Redesigning a nanobody against a Methanosarcina DUF2383 protein

The target is a DUF2383 domain-containing protein from Methanosarcina.

Target sequence: MTEDMDRIALEGQIKNIQTLIELDEEDIKGYTEDLATQNITEGPHYDETMEIIREKKIHLGELYKKLEILKDETLSSKERILRSLRVC

Starting nanobody, numbered sequentially rather than by an antibody scheme: QVQLQESGGGLVQAGGSLRLSCAASGTTSIIRSMGWYRQAPGKQREWVAGISRGGRTFYADFVKGRFTISRDNAKNTVFLQMNSLKPEDTAVYYCNRDSYSGSSSFDPWGKGTQVTVSS

Backbone model:
Amino acid sequence: MTEDMDRIALEGQIKNIQTLIELDEEDIKGYTEDLATQNITEGPHYDETMEIIREKKIHLGELYKKLEILKDETLSSKERILRSLRVC
Amino acid sequence: QVQLQESGGGLVQAGGSLRLSCAASGTTSIIRSMGWYRQAPGKQREWVAGISRGGRTFYADFVKGRFTISRDNAKNTVFLQMNSLKPEDTAVYYCNRDSYSGSSSFDPWGKGTQVTVSS
Repeated sequence: MTEDMDRIALEGQIKNIQTLIELDEEDIKGYTEDLATQNITEGPHYDETMEIIREKKIHLGELYKKLEILKDETLSSKERILRSLRVC
Repeated sequence: QVQLQESGGGLVQAGGSLRLSCAASGTTSIIRSMGWYRQAPGKQREWVAGISRGGRTFYADFVKGRFTISRDNAKNTVFLQMNSLKPEDTAVYYCNRDSYSGSSSFDPWGKGTQVTVSS
């Protein structure tokens, strides 16, 4: 049935988003630890690494917004999927 | 900046296999997570698989054990072994180190590699 297919697709999207969140969080932690363990506090390497961290934090924020929509029980499964695609 | 070069695509019959490669260069920072994405005509790019720096692997539900992601950190290269291919796997496949689809991508997308699965 179409509703069952939408629910299965929704569950898949939630799992995908949760996995991408885990990857971003692990990377942010890793880049942060890289700078700390090597005592890197300035310079081109620091600047590049901080930019990567900043971009991943922005992306992580987008993923959390998508997840919030996908878990919104006031919306049908189809609406949750469609609205989450509009998050930048 | 980072340059991504995908390769290994081609035309294959359903049930067949392909091995994709992605080489990354042009960065001074350690490359950590890497992922594969795909985009079929008229559809949005979707995440396929990811691998952490330490080798933990993650897969989208539609993969269902058919694909295996791996990496060679010394060469900044990630691989996607695709088995039991289906026509719905037809798409251009891309790699990226930390991009989710959308405007926040740090790295520019590469040209991708075409995978075509005939029935």

Every structure and binding effect described here comes from prediction, not measurement.

Does the R32L design lose affinity for the target? Yes, it is predicted to. The binder's Arg32, in CDR1, rests against the target's Gly30 and Tyr31 and forms a salt bridge with Asp34. Leucine cannot make that charge pair, but the design has no reliable bound structure, so the cause of the loss is uncertain. The starting sequence remains the template, the best design so far and the base for the next substitution.

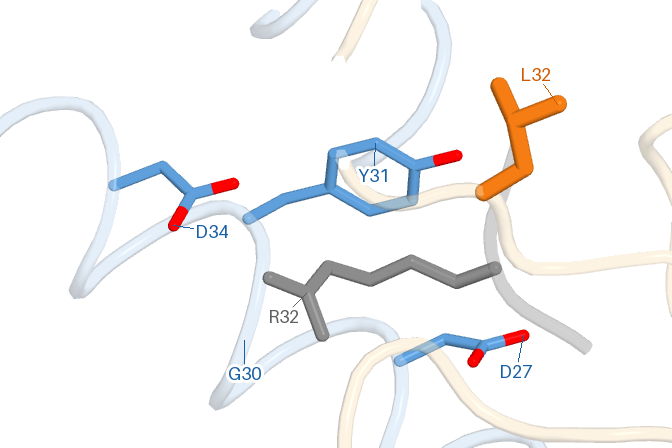
R32L near target Asp27, Gly30, Tyr31 and Asp34, with the old side chain in gray, the new one in orange and target residues in blue. Each close-up shows one of several predicted models, with close polar atoms joined by dashes; a bond that most other predictions lack is treated as absent in the text.

Consider G54S: does binding to the target drop? No, predicted binding climbs. Gly54 in the binder's CDR2 has no stable contact, whereas serine hydrogen-bonds to the target's Glu26 through both backbone and side chain. A small hydroxyl group is a natural partner for a carboxylate, which probably explains the gain. G54S joins the template.

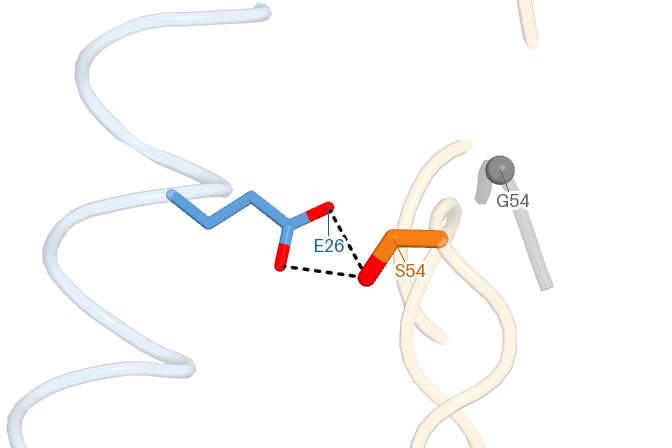
G54S beside target Glu26.

Does S99T hurt binding? Yes, it hurts predicted binding badly. Ser99 in the binder's CDR3 only grazes the target's Leu23, and threonine holds no consistent contact. The larger changes are elsewhere: binder Ser54 loses its backbone hydrogen bond to target Glu26, and binder Tyr100 loses its hydrogen bond and packing with target Asp24. The damage seems indirect, and the local contacts do not explain why one methyl group costs so much. Serine stays.

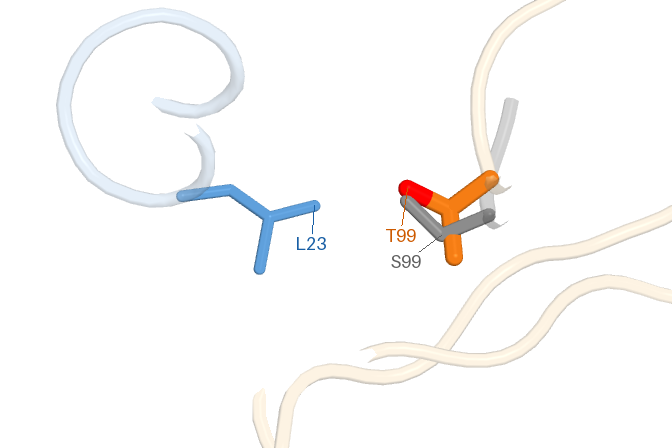
S99T beside target Leu23.

Does R32Y improve binding, or is it a liability? It improves predicted binding. Tyrosine gives up arginine's contacts with the target's Gly30 and Asp34, but still lies against Tyr31, reaches Ile52 and hydrogen-bonds to Glu48. A ring with a polar tip appears to suit this partly hydrophobic, partly acidic patch. Nearby, binder Ile30 gains packing against target Tyr31 and Ile40, and binder Ser33 moves its backbone hydrogen bond from target Asp27 to Tyr31. R32Y is carried forward.

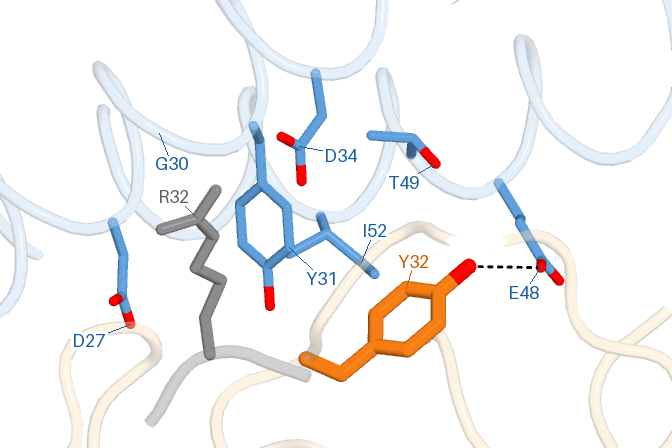
R32Y among target residues including Tyr31, Asp34, Glu48 and Ile52.

Is there any binding benefit from S29I? None; it is a predicted liability. In the template, Ser29 of CDR1 hydrogen-bonds to the target's Gln38. Isoleucine has no hydroxyl to offer and merely brushes Gln38 and Ile40, while binder Ile30 and Arg56 lose their packing against target Ile40 and Leu23, respectively. The design seems to surrender a polar contact without burying much in return, and it is set aside.

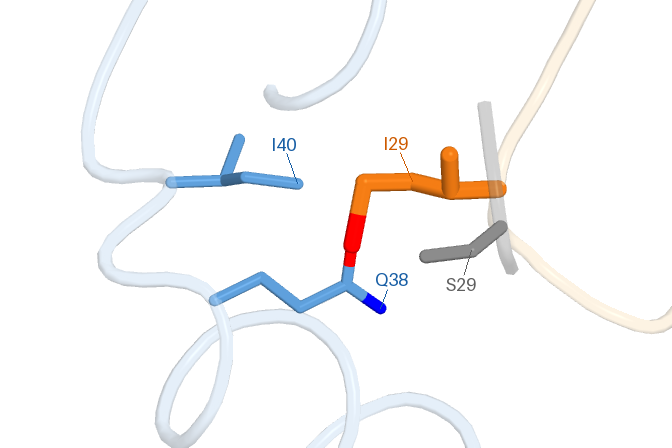
S29I near target Gln38 and Ile40.

If S104D were made, would binding suffer? Yes, it is expected to. Ser104 in the binder's CDR3 hydrogen-bonds to the target's Glu55, while aspartate finds no lasting partner. The neighboring binder Ser105 loses its bond to Glu55 too, which suggests that the two carboxylates repel each other. A new hydrogen bond from binder Tyr32 to target Thr49 does not make up the difference, so the template keeps Ser104.

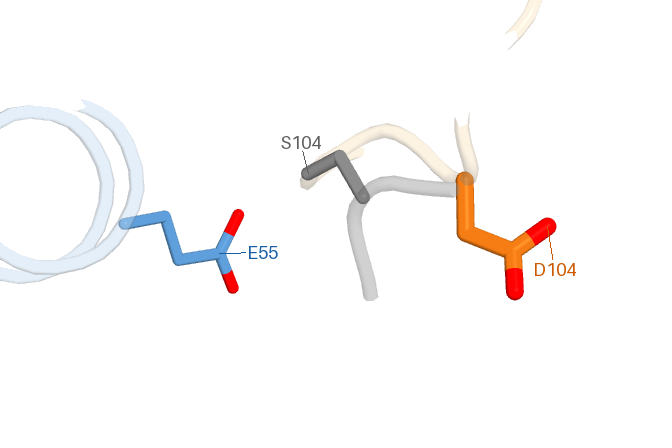
S104D beside target Glu55.

Does the Y32W+S99I+F106L design lose affinity? No, predicted affinity is preserved. Binder Trp32 lies against the target's Tyr31, Thr49 and Ile52 but lacks tyrosine's hydrogen bond to Glu48. In CDR3, Ile99 meets target Leu23 where serine only skimmed Lys56, and Leu106 contacts target Glu48, Glu51 and Ile52 where phenylalanine covered Ile52 and Glu55. Added packing may offset lost hydrogen bonding, but the three effects cannot be separated here. The template is unchanged.

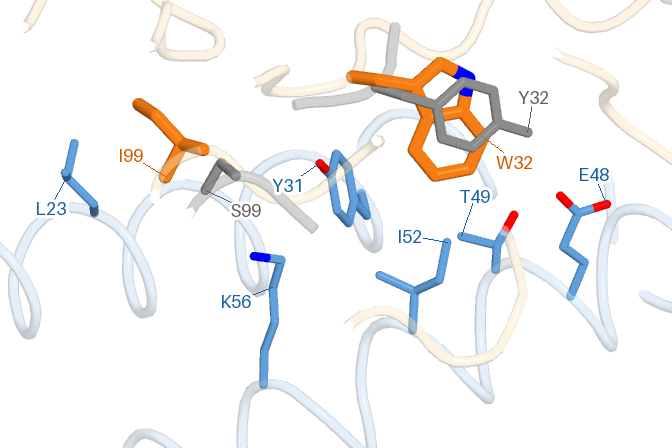
Y32W and S99I with target Leu23, Tyr31, Glu48, Thr49, Ile52 and Lys56.

Take Y32F: does binding drop? Yes, it drops in the prediction. Phenylalanine keeps the ring against the target's Tyr31 and Ile52, but without a hydroxyl it cannot hydrogen-bond to Glu48. Binder Tyr100 also loses its contacts with target His59. Since the hydroxyl is the only chemical difference, tyrosine likely contributes more than packing alone. Tyr32 stays.

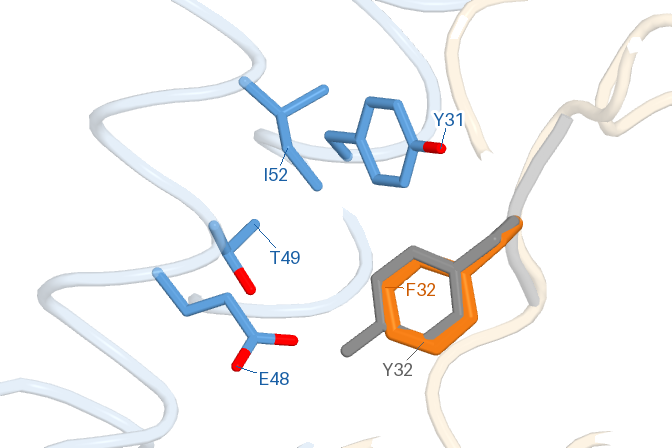
Y32F with target Tyr31, Glu48, Thr49 and Ile52.

Does F106L alone improve binding, or is it a liability? It improves computed binding. The binder's Phe106 sits against the target's Ile52 and Glu55; leucine keeps Ile52 and picks up Glu48 and Glu51. The smaller side chain may fit better along this helix, where even glutamates offer nonpolar stems to pack against. Although binder Ser54 loses a hydrogen bond to target Glu26, F106L enters the template.

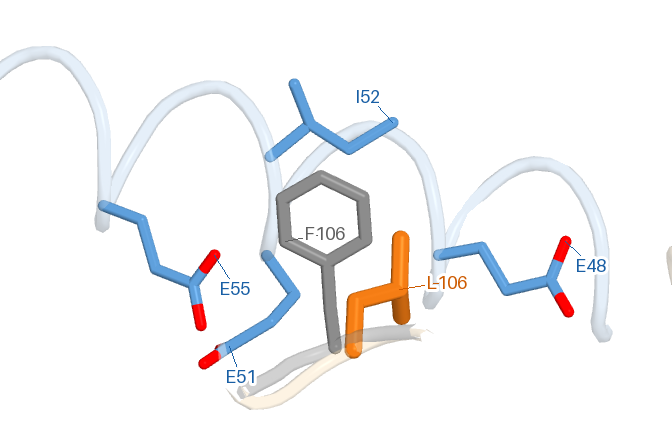
F106L with target Glu48, Glu51, Ile52 and Glu55.

Any binding benefit from I30R+D98E+S99G? No benefit and no harm are predicted. Binder Ile30 leans on the target's Tyr31 and Ile40, whereas arginine hydrogen-bonds to His45 and Thr49, contacts Ile52 and pairs with Glu48. In CDR3, Glu98 reaches target Leu23 and makes a backbone hydrogen bond to Lys56, where aspartate had no stable contact. Gly99, like serine, touches the target only lightly. The binder shifts, bringing its framework Trp47 onto target Asn16, Thr19 and Leu20 but taking its Tyr32 off target Tyr31 and Ile52. Gains and losses apparently cancel, and the template stands.

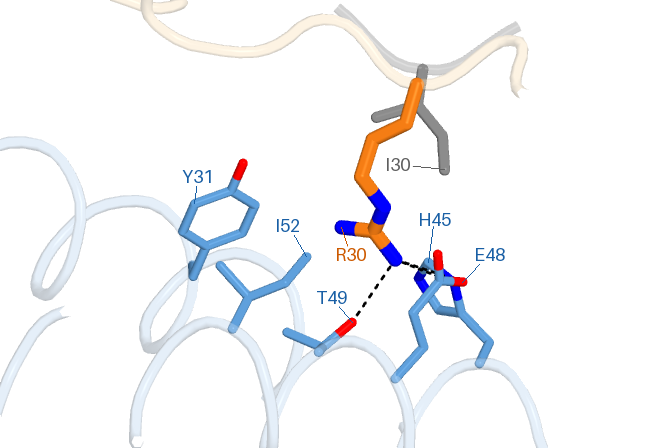
I30R with target Tyr31, His45, Glu48, Thr49 and Ile52, with the old binder overlaid on the new pose.

If R53N+Y100H+S104N were made, would binding suffer? No, it is actually predicted to improve. In CDR2, Asn53 keeps arginine's backbone hydrogen bond to the target's Asp27 and its packing against Gly30 and Tyr31, but drops other contacts, including the salt bridge to Asp34. In CDR3, Tyr100's contacts with target Leu20 and Asp24 give way to a faint touch of histidine on target His59, and Asn104 only grazes target Glu55, to which serine hydrogen-bonded.

All three positions lose contacts, so their own interactions do not explain the gain. The binder does settle differently, however, with its Ser29 hydrogen-bonding to target His45 and its Ile30 moving from target Tyr31 and Ile40 to His45 and Glu48. That new seating may be the advantage. All three substitutions join the template.

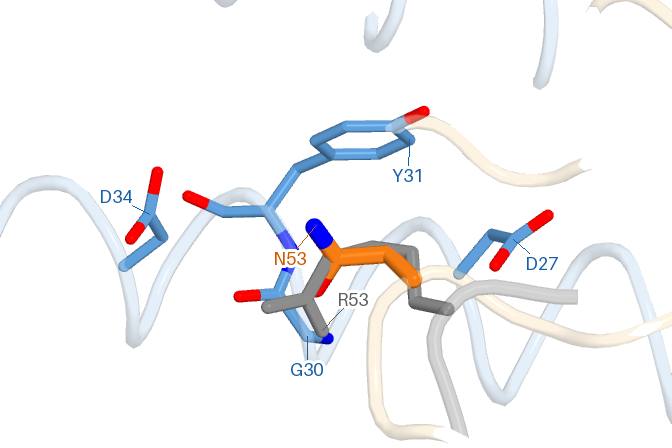
R53N with target Asp27, Gly30, Tyr31 and Asp34.

Does the Y32R+N53L+F58V design lose affinity? Yes, the predicted loss is large. Binder Arg32 pairs with the target's Asp34 and abandons tyrosine's contacts with Glu48 and Ile52. Binder Leu53 loses asparagine's hold on target Asp27, Gly30 and Tyr31 and scarcely reaches Glu26. In the same loop, Phe58 spans target Thr19, Glu22, Leu23 and Glu26, while valine covers just Thr19 and Leu20. The binder shifts, plausibly because several anchors change at once, though no single substitution can be blamed. None is kept.

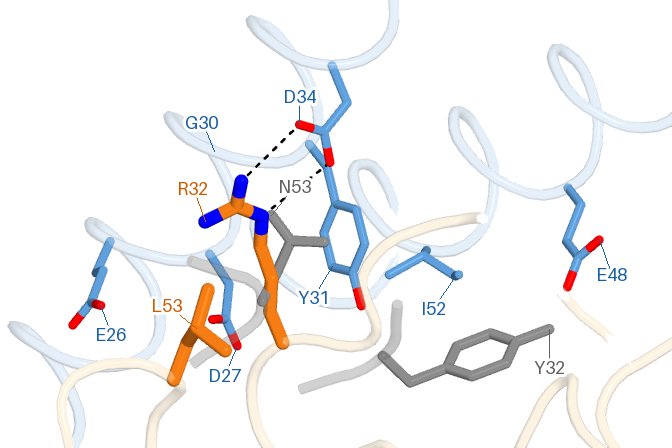
Y32R and N53L among target residues including Glu26, Asp27, Tyr31, Asp34, Glu48 and Ile52.

Judge the N53R reversal: does binding drop? Yes, modelled binding drops. Both binder residues make the backbone hydrogen bond to the target's Asp27 and lie against Gly30 and Tyr31, and arginine even adds a salt bridge to Asp34. The contacts do not account for the loss, although ordering and partly desolvating a long charged side chain may cost more than the bridge returns. This comparison isolates Asn53 as the preferred residue of the two in this template, and it stays.

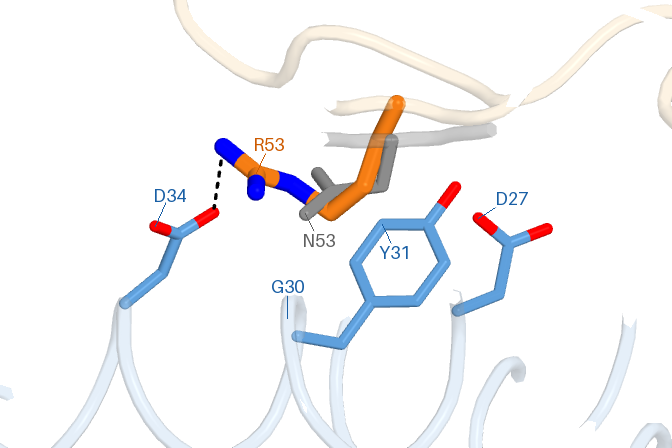
N53R with target Asp27, Gly30, Tyr31 and Asp34.

Does S99G hurt binding? No, predicted binding is essentially unchanged. The binder's Ser99 now hydrogen-bonds to the target's Lys56, while glycine makes only glancing contact with Lys56 and His59. The bond appears to be dispensable, or else glycine's flexibility compensates for it. The template retains serine.

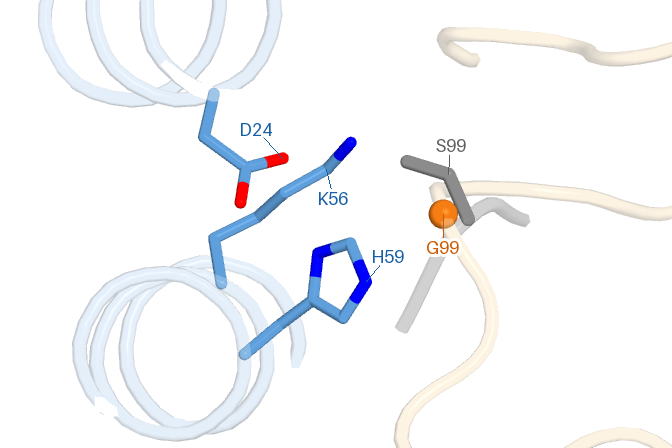
S99G near target Asp24, Lys56 and His59.

Does N53D improve binding, or is it a liability? It is a severe predicted liability. Aspartate is nearly the same shape as asparagine, but it brings a negative charge close to the target's Asp27 and Asp34. Packing against target Tyr31 survives, while the backbone hydrogen bond to Asp27 and the contact with Gly30 disappear. Binder Ser29 also loses its bond to target His45. Charge repulsion is the likeliest cause, and Asn53 remains.

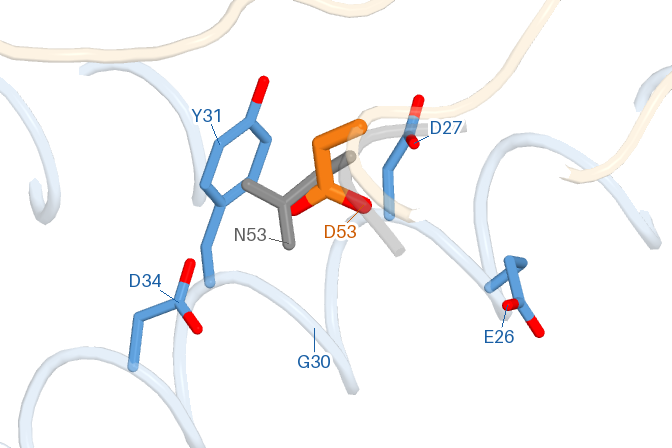
N53D with target Glu26, Asp27, Gly30, Tyr31 and Asp34.

Is there any binding benefit from I30L+R56M+S99D? None; predicted binding is far weaker. Binder Leu30 fails to keep isoleucine's packing against the target's His45 and Glu48. In CDR2, Met56 still touches target Glu26 but cannot replace arginine's salt bridges to Glu22 and Glu26. Binder Asp99 exchanges serine's hydrogen bond to target Lys56 for a backbone bond to His59. Losing a positive charge beside two glutamates is a plausible contributor, but its effect is not isolated. The template takes none of these substitutions.

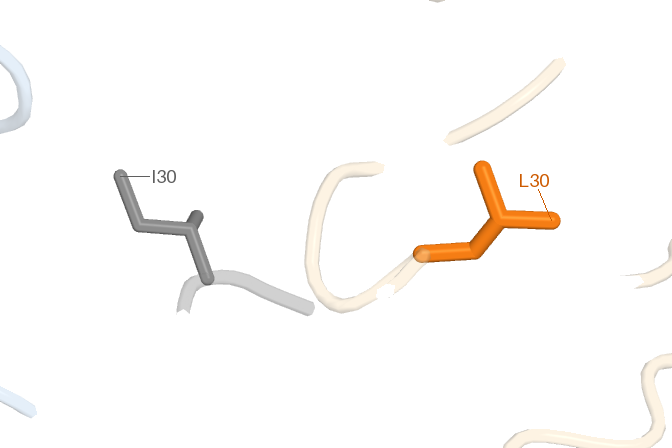
I30L, with the old binder overlaid on the new pose and no target residue near enough to be drawn.

If S33D were made, would binding suffer? Yes, it is predicted to suffer greatly. Ser33 in the binder's CDR1 hydrogen-bonds to the target's Asp27 and holds Tyr31 through packing and a backbone hydrogen bond. Aspartate keeps the Tyr31 contacts and even gains a salt bridge to target Lys56, but it faces Asp27 with a like charge in place of a hydrogen bond donor. That repulsion probably outweighs the new bridge. Ser33 stays.

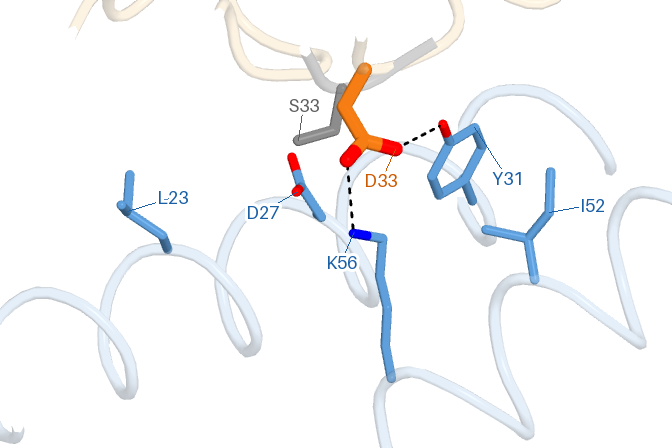
S33D with target Leu23, Asp27, Tyr31, Ile52 and Lys56.

Does the S54Y design lose affinity? Yes, computed affinity falls. The binder's Ser54 hydrogen-bonds to the target's Glu26, whereas the longer tyrosine lies over Gly30 and bonds to Asp34. Binder Ser52 also loses its packing against target Glu26. This loop seems better served by a short side chain that stays with Glu26, so serine is retained.

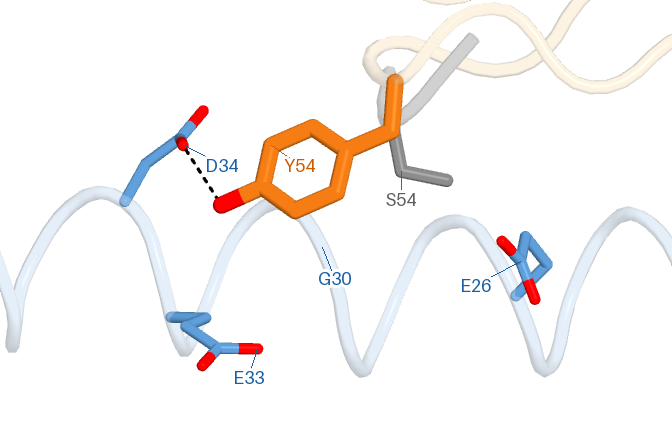
S54Y with target Glu26, Gly30, Glu33 and Asp34.

The best design overall is R32Y+R53N+G54S+Y100H+S104N+F106L. It is predicted to bind far better than the starting nanobody, and its interface is modelled with confidence.

Final sequence: QVQLQESGGGLVQAGGSLRLSCAASGTTSIIYSMGWYRQAPGKQREWVAGISNSGRTFYADFVKGRFTISRDNAKNTVFLQMNSLKPEDTAVYYCNRDSHSGSNSLDPWGKGTQVTVSS

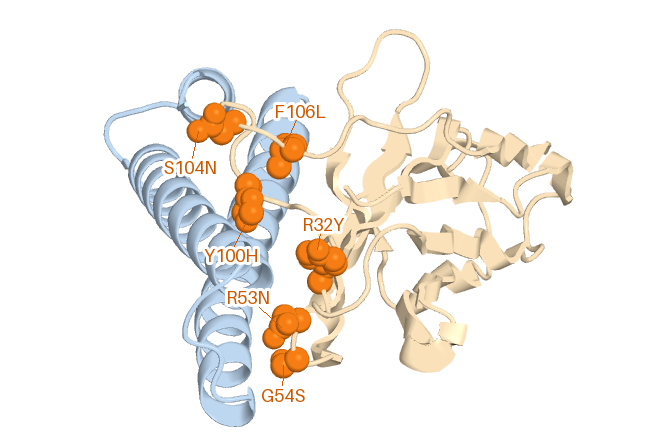
The whole final complex, with the target in pale blue, the binder in pale orange and side chains that differ from the start as orange spheres.

Against this helical, largely acidic surface, the predictions favor neutral hydrogen bond donors supported by close packing. The clearest preferences are tyrosine at binder position 32, with its ring on target Ile52 and its hydroxyl available to Glu48; serines at 33 and 54, facing target Asp27 and Glu26; and asparagine at 53, against target Gly30 and Tyr31. Leucine is favored over phenylalanine at 106, although it is not among the final interface's main contacts.

The binder's Trp47 and Phe58 cover the target patch around Thr19, Leu20 and Leu23, and its Ser29 and Ile30 meet target His45. Binder Arg56 pairs with target Glu22 and Glu26, and binder Arg97 with target Glu48. Most of these roles rest on the modelled structure rather than on single substitutions.

The predictions argue against aspartate at binder positions 33, 53 and 104, all near target carboxylates, and against isoleucine at 29, tyrosine at 54 and threonine at 99, where serine or glycine serves. They also give no automatic reward for an extra salt bridge: at positions 32, 33 and 53, a neutral polar residue is favored over a charged one that forms such a bridge.